The target is PsbP from Cyanobacteriota, possibly a single domain of the protein.

Target sequence: MKRLFLLLLAGIAVSACSPGESVSQSTPSPASPTPLPSLPPPPTPLASPSPASPVSQTYRDPKGQFEISFPRGYTHKGTGTGVAFVSADQGFAGAVDYGSAEGSQLTSEQLETALKTEYQTRLQEVTWQATKVQPDGSVRIDWVGKDNNNNTLDAVSIVEQRGNTIYVLNLLGVNQPYQNYNQDAEAIVNSYRIQPGSPASPAPNASPASPQSSLQSPASQNSQDSQN

Starting nanobody (VHH), numbered sequentially along the chain: EVQLVESGGGLVQPGGSLRLSCTTSTSLSIFIAQGWYRQAPGKQRELVASIFSDGSTYYADSMKGRFTISRDNARNTVFLEMNNLTTEDTAVYYCNARRSAGGALLDIYWGQGTQVTVSS

In silico complex, binder last:
């Protein structure tokens, strides 16, 4: 039936926000006054830069909603509202799926609740682990579970709304720990661009270590693929 | 309602060959990947071979050179040709398929399995 849109329309949403009395005062105490600011140049000329998998193919959504790239050995296939992808050994898989928010503007907590509610109805088991609102406003949700065929899932979901469109990226270790695919997952996530060419996205919470997303998101490539 | 049905298992002598078939109830075009797995008694299920929607294939290292995966889209069937079998190939063999549509959670379907027994 409907995916995220059903959850949004059912949005019971509103009243369940917990009262926010969470003054977290257990900050780690600042170190003694002499610690150097630890901005080391990472030492070596990087005999070991992140060995993130190089990406080899870029998928550009025909409706211009997103771009994403995949390491060598991955297969991907457009779905009309996203893209599915799978590693050569089938141990890592995922998808992007997007759809209309139907005029709603959802908070991060409402997006989280909508995804969790849908996945609880679609999975045999699910256990939610970490949830984190990221600097760009997306919600990252770590979870483990089982699908209805007893496959074990070790997963990350990233959900966000831009304008009237909700986007979900899932990254799934399938009968495999997610950690076996960390380098692939990082490459995929780092290449993921919602509405490329759209302004104002603060995608550059530019950690100094990876400003190099430019190769896989040349805006000029978008215009080529509207035909297929 | 996607159904996968394996056939072609049975008893074979060491050094022999078998061809397994996996017929689906749908067109194969809805899948991004299909594959064969096996599970020997007391062991975890392991990947044997995969075939992807772009026609590429993958084999687990221990299967290379002996096993061949292929498909016939007109008959909605995926095959596993197994050659030079040894007793260590004795297992239940399962086919699977991953659907490419249906949202951000990929649907994975399994057959019920077919027994392969290699014995002298």
């Amino acid at each position: 039936m409907k995916r995220l849109f059903l959850l949004l329309l059912a949005g019971i949403a509103v009243s369940a926000c917990s009262p926010g009395e969470s003054v977290s005062q257990s900050t780690p105490s600042p170190a003694s006054p002499t610690p150097l600011p630890s901005l080391p140049p990472p030492p070596t000329p990087l005999a070991s830069p992140s060995p993130a998998s190089p990406v080899s193919q870029t998928y550009r959504d025909p409706k211009g909603q997103f771009e994403i790239s995949f390491p060598r050995g991955y297969t991907h296939k457009g779905t009309g509202t996203g893209v599915a992808f799978v590693s050569a050994d089938q141990g890592f898989a995922g998808a992007v799926d997007y759809g209309s928010a139907e005029g709603s503007q959802l908070t991060s907590e409402q997006l989280e609740t909508a995804l969790k509610t849908e996945y609880q109805t679609r999975l045999q088991e699910v256990t939610w682990q970490a949830t984190k609102v990221q600097p760009d406003g997306s919600v990252r949700i770590d979870w483990v579970g089982k699908d209805n065929n007893n496959n074990t899932l070790d997963a990350v979901s990233i959900v966000e709304q831009r304008g009237n469109t909700i986007y979900v990226l899932n990254l799934l270790g399938v009968n495999q720990p997610y950690q076996n695919y960390n380098q692939d997952a990082e490459a995929i996530v780092n290449s993921y661009r919602i509405q490329p060419g759209s302004p104002a996205s603060p995608a550059p919470n530019a950690s100094p270590a990876s400003p190099q997303s430019s190769l896989q998101s040349p805006a000029s490539q978008n215009s080529q693929d509207s035909q297929n | 309602e996607v159904q996968l049905v394996e056939s072609g298992g049975g008893l074979v002598q060491p050094g022999g060959s078998l061809r397994l078939s996996c017929t689906t109830s749908t067109s194969l075009s809805i899948f991004i990947a299909q594959g064969w797995y096996r599970q020997a008694p007391g062991k975890q299920r392991e990947l044997v071979a995969s075939i992807f929607s772009d026609g590429s294939t993958y084999y687990a290292d221990s299967m290379k050179g002996r096993f061949t995966i292929s498909r016939d889209n007109a008959r909605n069937t995926v095959f596993l040709e197994m050659n030079n079998l040894t007793t260590e190939d004795t297992a239940v063999y399962y086919c699977n398929a991953r659907r490419s549509a249906g949202g951000a959670l990929l649907d994975i379907y399994w057959g019920q399995g077919t027994q392969v027994t290699v014995s002298s």

None of these binders has been made or assayed, and all structures and binding effects are computed predictions.

Mutant: Q to T at position 34 with S to E at position 53; predicted classification: strongly affinity-enhancing. Position 34, in CDR1, only grazes target Q90 with either side chain. In CDR2, S53 brushes target T75 and K77, whereas the longer, acidic E53 lies against K77 and forms a salt bridge. Binder A101 gains a backbone hydrogen bond to target R122, and binder L106 meets target L172, while binder L105 leaves target L123 and W143. The charge pair is a plausible cause, but neither replacement is tried alone. Both enter the parent sequence.

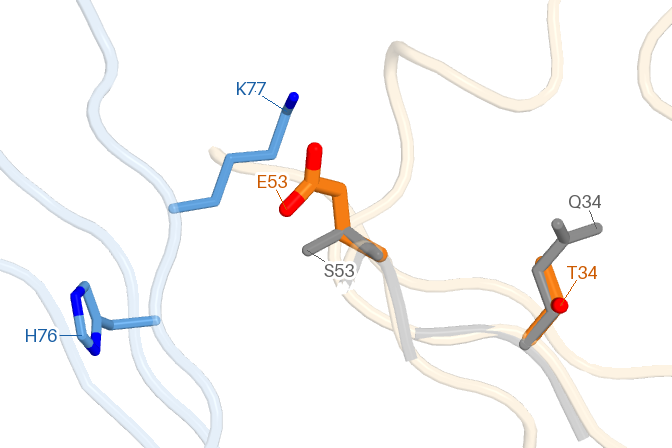
Q to T at position 34 and S to E at position 53 near target H76 and K77, with the old binder overlaid on the new pose, old side chains in gray, new ones in orange and target residues in blue. Dashes in these pictures mark polar contacts in a single prediction; a bond that most other predictions lack is treated as absent in the text.

Logged R to N at position 99. Predicted affinity for the target: greatly worsened. Neither residue makes a lasting target contact from this CDR3 position, yet the pose shifts. Binder A101 loses its backbone hydrogen bond to target R122, and G103 loses those to target D97 and Y119, although binder L105 regains target L123 and W143. The arginine may support the loop's shape indirectly, and it stays.

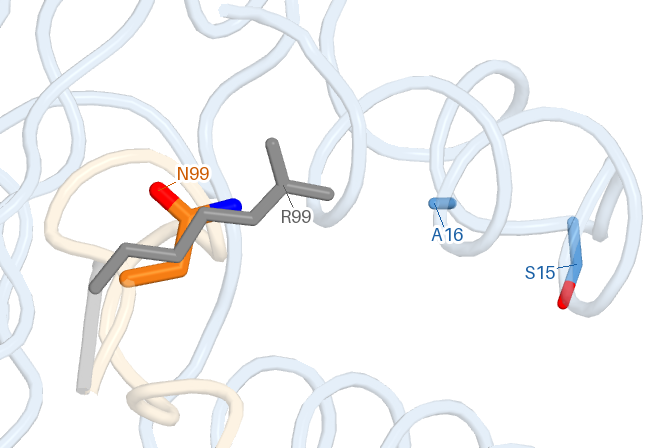
R to N at position 99, with target S15 and A16.

In the presence of I to Y at position 32, predicted binding appears sharply diminished. In the parent sequence, this CDR1 isoleucine rests across two target strands, touching T75, H76, K77, A84, F85 and V86. The mutant cannot be placed reliably on the target, perhaps because a phenol ring is too bulky for that close fit. I32 is retained.

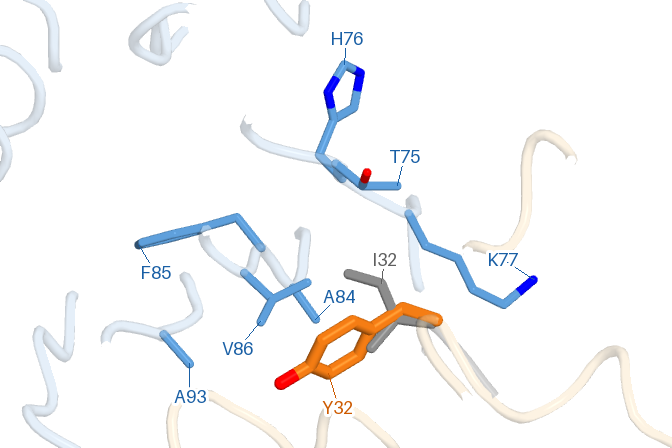
I to Y at position 32, overlaid on the parent's pose, with target T75 to K77 and A84 to V86.

Mutant: Y to L at position 58; predicted classification: strongly affinity-reducing. Y58, in CDR2, covers A88 and D89 of a target loop, while leucine reaches only A88. Binder F52 also loses target Q90, though binder L105 picks up target W143. The broad aromatic ring probably covers this loop better than a shorter, branched side chain, and Y58 is kept.

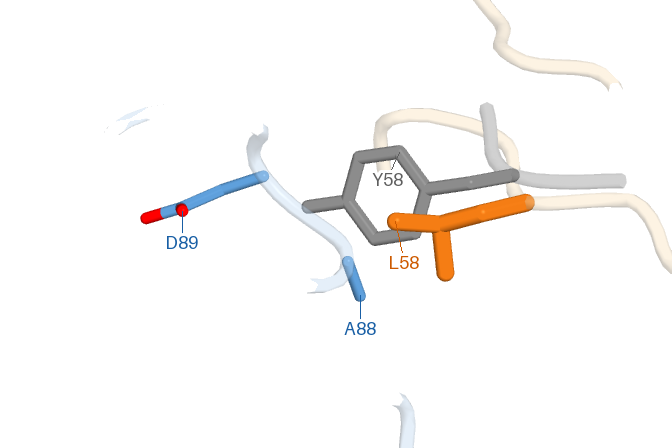
Y to L at position 58, beside target A88 and D89.

Logged A to S at position 101. Predicted affinity for the target: much worsened. A101, in CDR3, bonds to the helical target residue R122 through its backbone. Serine still hydrogen-bonds to R122, and binder L105 gains target W143, so the contacts do not account for the drop. The parent sequence is unchanged.

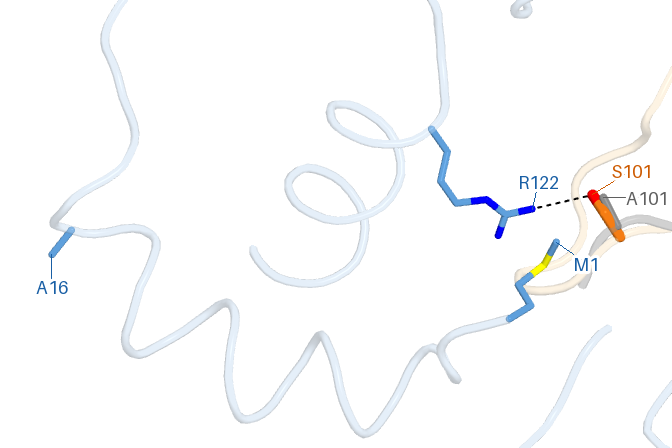
A to S at position 101, with target M1, A16 and R122.

In the presence of S to L at position 100, modelled binding appears greatly diminished. This CDR3 serine lightly touches target T79 and A84, and leucine leaves the complex without a dependable pose. The light contact may reflect a narrow gap that cannot take a larger side chain. S100 remains.

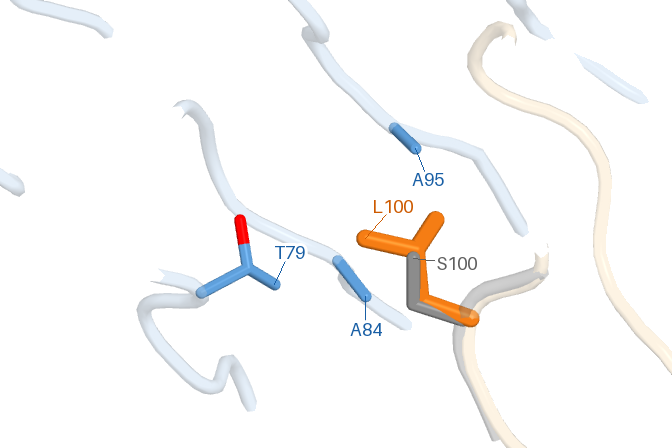
S to L at position 100, near target T79, A84 and A95.

Mutant: I to V at position 32; predicted classification: strongly affinity-reducing. Valine is just one carbon smaller, but here it holds none of isoleucine's contacts with the two target strands steadily. Framework L47 of the binder newly touches target Q90. The extra reach of isoleucine seems to help seat CDR1 in this background, and the replacement is discarded.

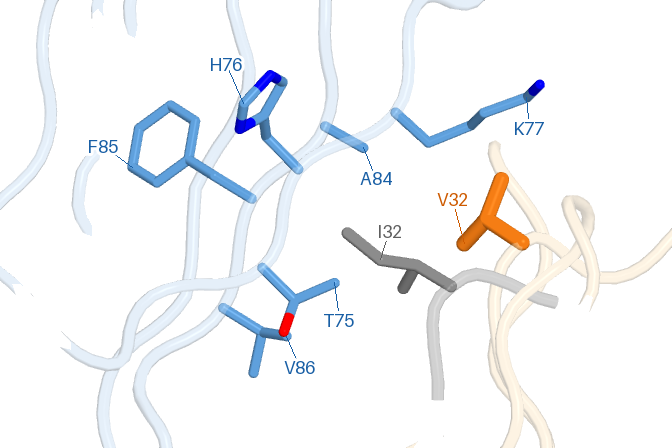
I to V at position 32, facing target T75 to K77 and A84 to V86.

Logged I to D at position 30. Predicted affinity for the target: improved. Both residues only skim target K77 from CDR1, and the one contact gained is between binder L105 and target W143. No new salt bridge forms, but a carboxylate may suit the nearby lysine better than a hydrophobic group does. D30 joins the parent sequence.

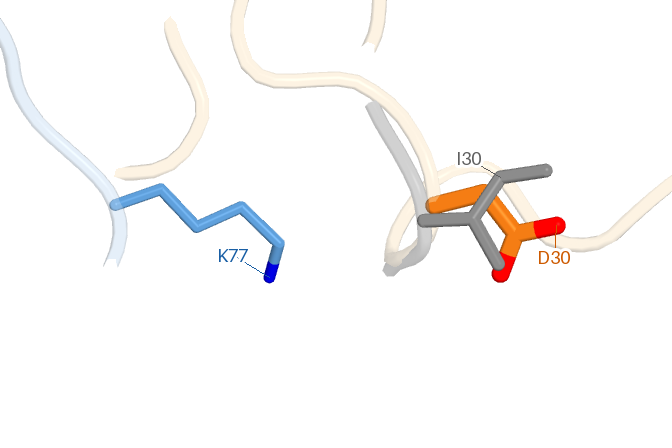
I to D at position 30, near target K77.

In the presence of F to Y at position 52 and A to V at position 104, predicted binding appears severely diminished. F52, in CDR2, lies against target T75, V86, A88 and Q90. A104, in CDR3, sits on target A95, V168 and N170, with a backbone hydrogen bond to N170. The mutant has no trustworthy pose. Each replacement adds bulk at a close contact, so either or both could be responsible, and neither is adopted.

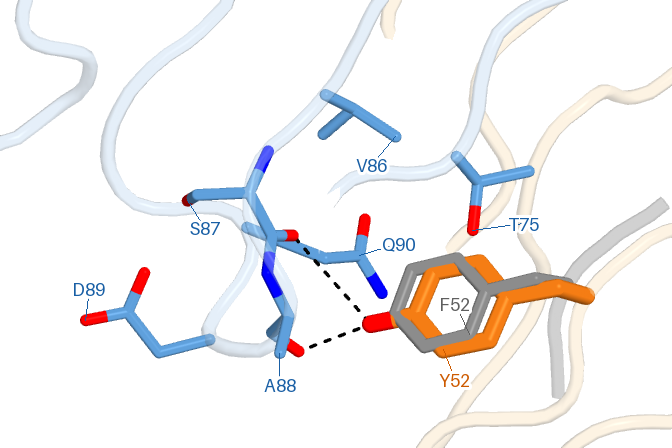
F to Y at position 52, with target T75 and V86 to Q90.

Mutant: G to L at position 103; predicted classification: affinity-neutral. Leucine preserves the backbone hydrogen bonds from this CDR3 position to target D97 and Y119, and adds contacts with target L4, F5, L8 and E118. Most of these lie in the hydrophobic N-terminal stretch, which may be too mobile to offer a useful surface. G103 stays.

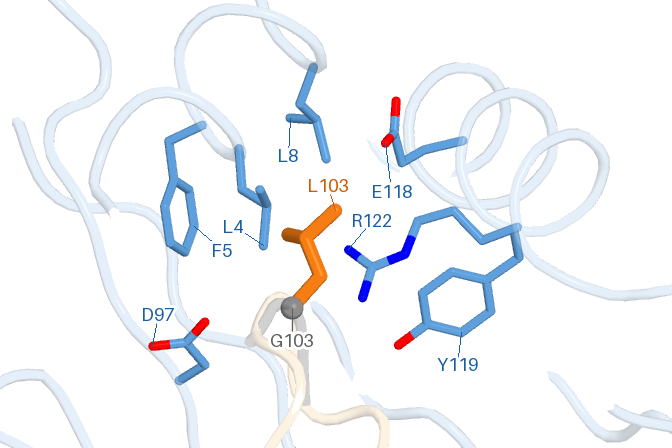
G to L at position 103, among target L4, F5, L8, D97, E118 and Y119.

Logged I to V at position 32 with G to L at position 103. Predicted affinity for the target: worsened. V32 now holds target H76, K77 and V86 but misses T75, A84 and F85. L103 keeps its backbone bonds and touches target F5, E118 and R122. Binder E53 loses its salt bridge to target K77, and binder G102 its backbone bond to target R122. Since L103 alone is neutral, valine is the likelier cause. The pair is dropped.

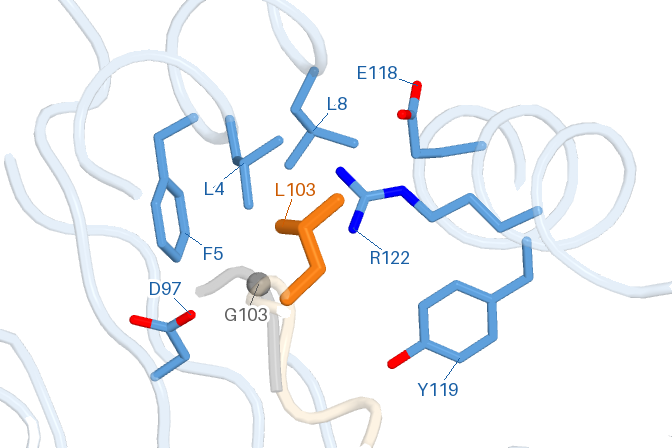
G to L at position 103 in the double mutant, with target F5, D97, E118, Y119 and R122.

In the presence of R to I at position 98, computed binding appears enhanced. R98, in CDR3, lies against target Q90 and hydrogen-bonds to both its backbone and side chain. Isoleucine keeps only the packing, but binder N96 and framework Y37 now hydrogen-bond to Q90, and Y37 also rests against it. Removing the long, charged side chain may let these neighbors engage the glutamine. I98 is carried into the parent sequence.

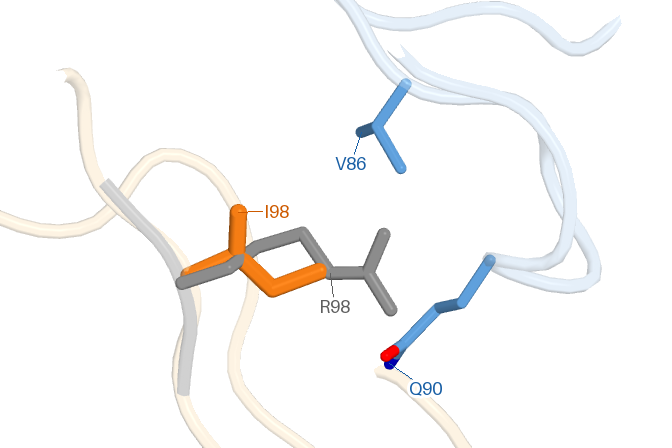
R to I at position 98 near target V86 and Q90, with the old binder overlaid on the new pose.

Mutant: I to F at position 98; predicted classification: affinity-neutral. The ring extends beyond target Q90 to V86, A93 and V174, and binder S50 gains a hydrogen bond to the backbone of target A88. Binder L106, however, loses target L172. The site seems to accept either hydrophobic residue, with gains and losses perhaps cancelling. I98 is kept.

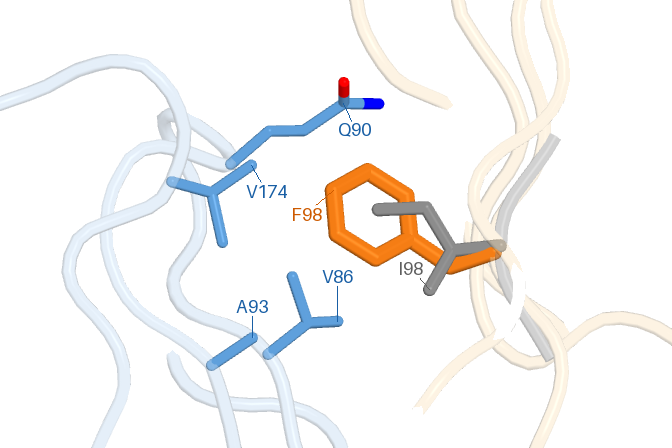
I to F at position 98, with target V86, Q90, A93 and V174.

Logged A to G at position 104. Predicted affinity for the target: essentially maintained. Glycine gives up the packing against target A95, V168 and N170 but retains the backbone hydrogen bond to N170, suggesting that the main chain matters more here than the methyl group. A104 remains.

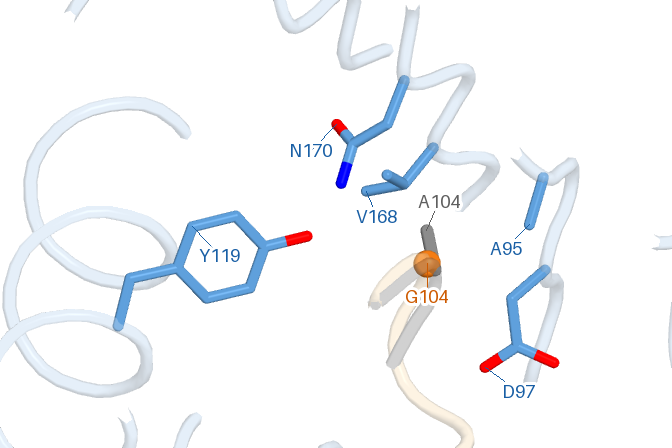
A to G at position 104, near target A95, V168 and N170.

In the presence of I to V at position 32 and S to G at position 100, predicted binding appears largely unaffected. V32 keeps target T75, H76, K77 and V86 but not A84 or F85, and G100 grazes only A84. The salt bridge from binder E53 to target K77 is lost. Glycine may give CDR3 enough freedom to offset valine, but it is not tried alone and the parent sequence has changed since the other valine mutants. Neither replacement is retained.

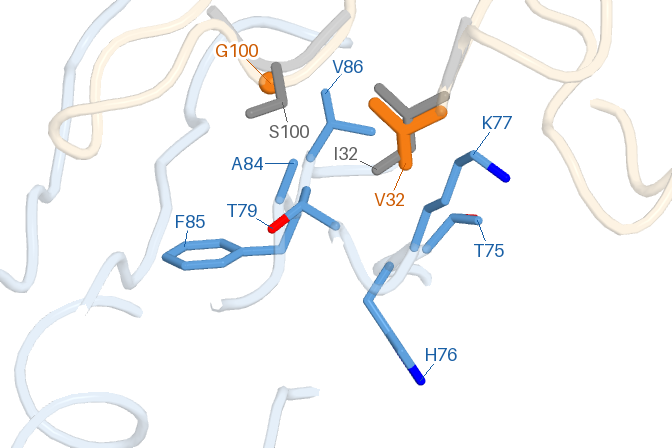
I to V at position 32 and S to G at position 100, with target T75 to K77, T79 and A84 to V86.

The best design carries D30, T34, E53 and I98. It has a confidently modelled interface and is predicted to bind far better than the starting nanobody.

Final sequence: EVQLVESGGGLVQPGGSLRLSCTTSTSLSDFIATGWYRQAPGKQRELVASIFEDGSTYYADSMKGRFTISRDNARNTVFLEMNNLTTEDTAVYYCNAIRSAGGALLDIYWGQGTQVTVSS

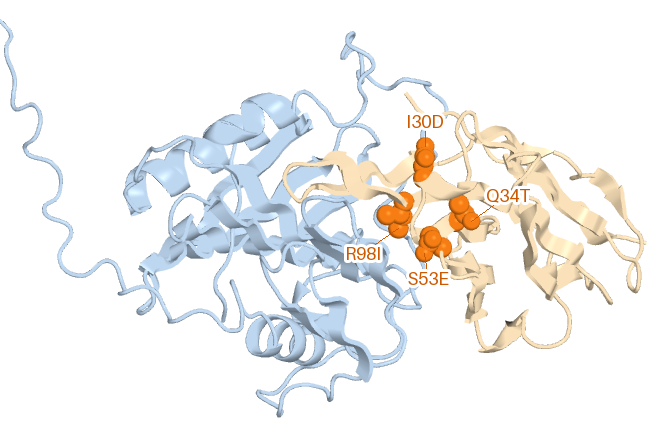
The final complex, with the target in pale blue, the binder in pale orange and side chains that differ from the start as orange spheres.

The predictions favor a binder that covers the target strands around K77 and V86 with isoleucine at position 32 and places acidic residues near K77, as D30 does and as E53, introduced with T34, does more directly. The target loop from A88 to Q90 is well served by aromatic F52 and Y58, a hydrophobic residue at position 98, and hydrogen bonds to Q90 from Y37, S50 and N96. In CDR3, the backbone of positions 101 to 104 bonds to target R122, D97, Y119 and N170, while L105 and L106 supply hydrophobic packing. The models favor keeping R99 and A101 and using small residues at positions 100 and 104. They disfavor tyrosine and usually valine at position 32, leucine at 58 or 100, and the combination of Y52 with V104. Extra contacts from L103 or F98 bring no predicted gain.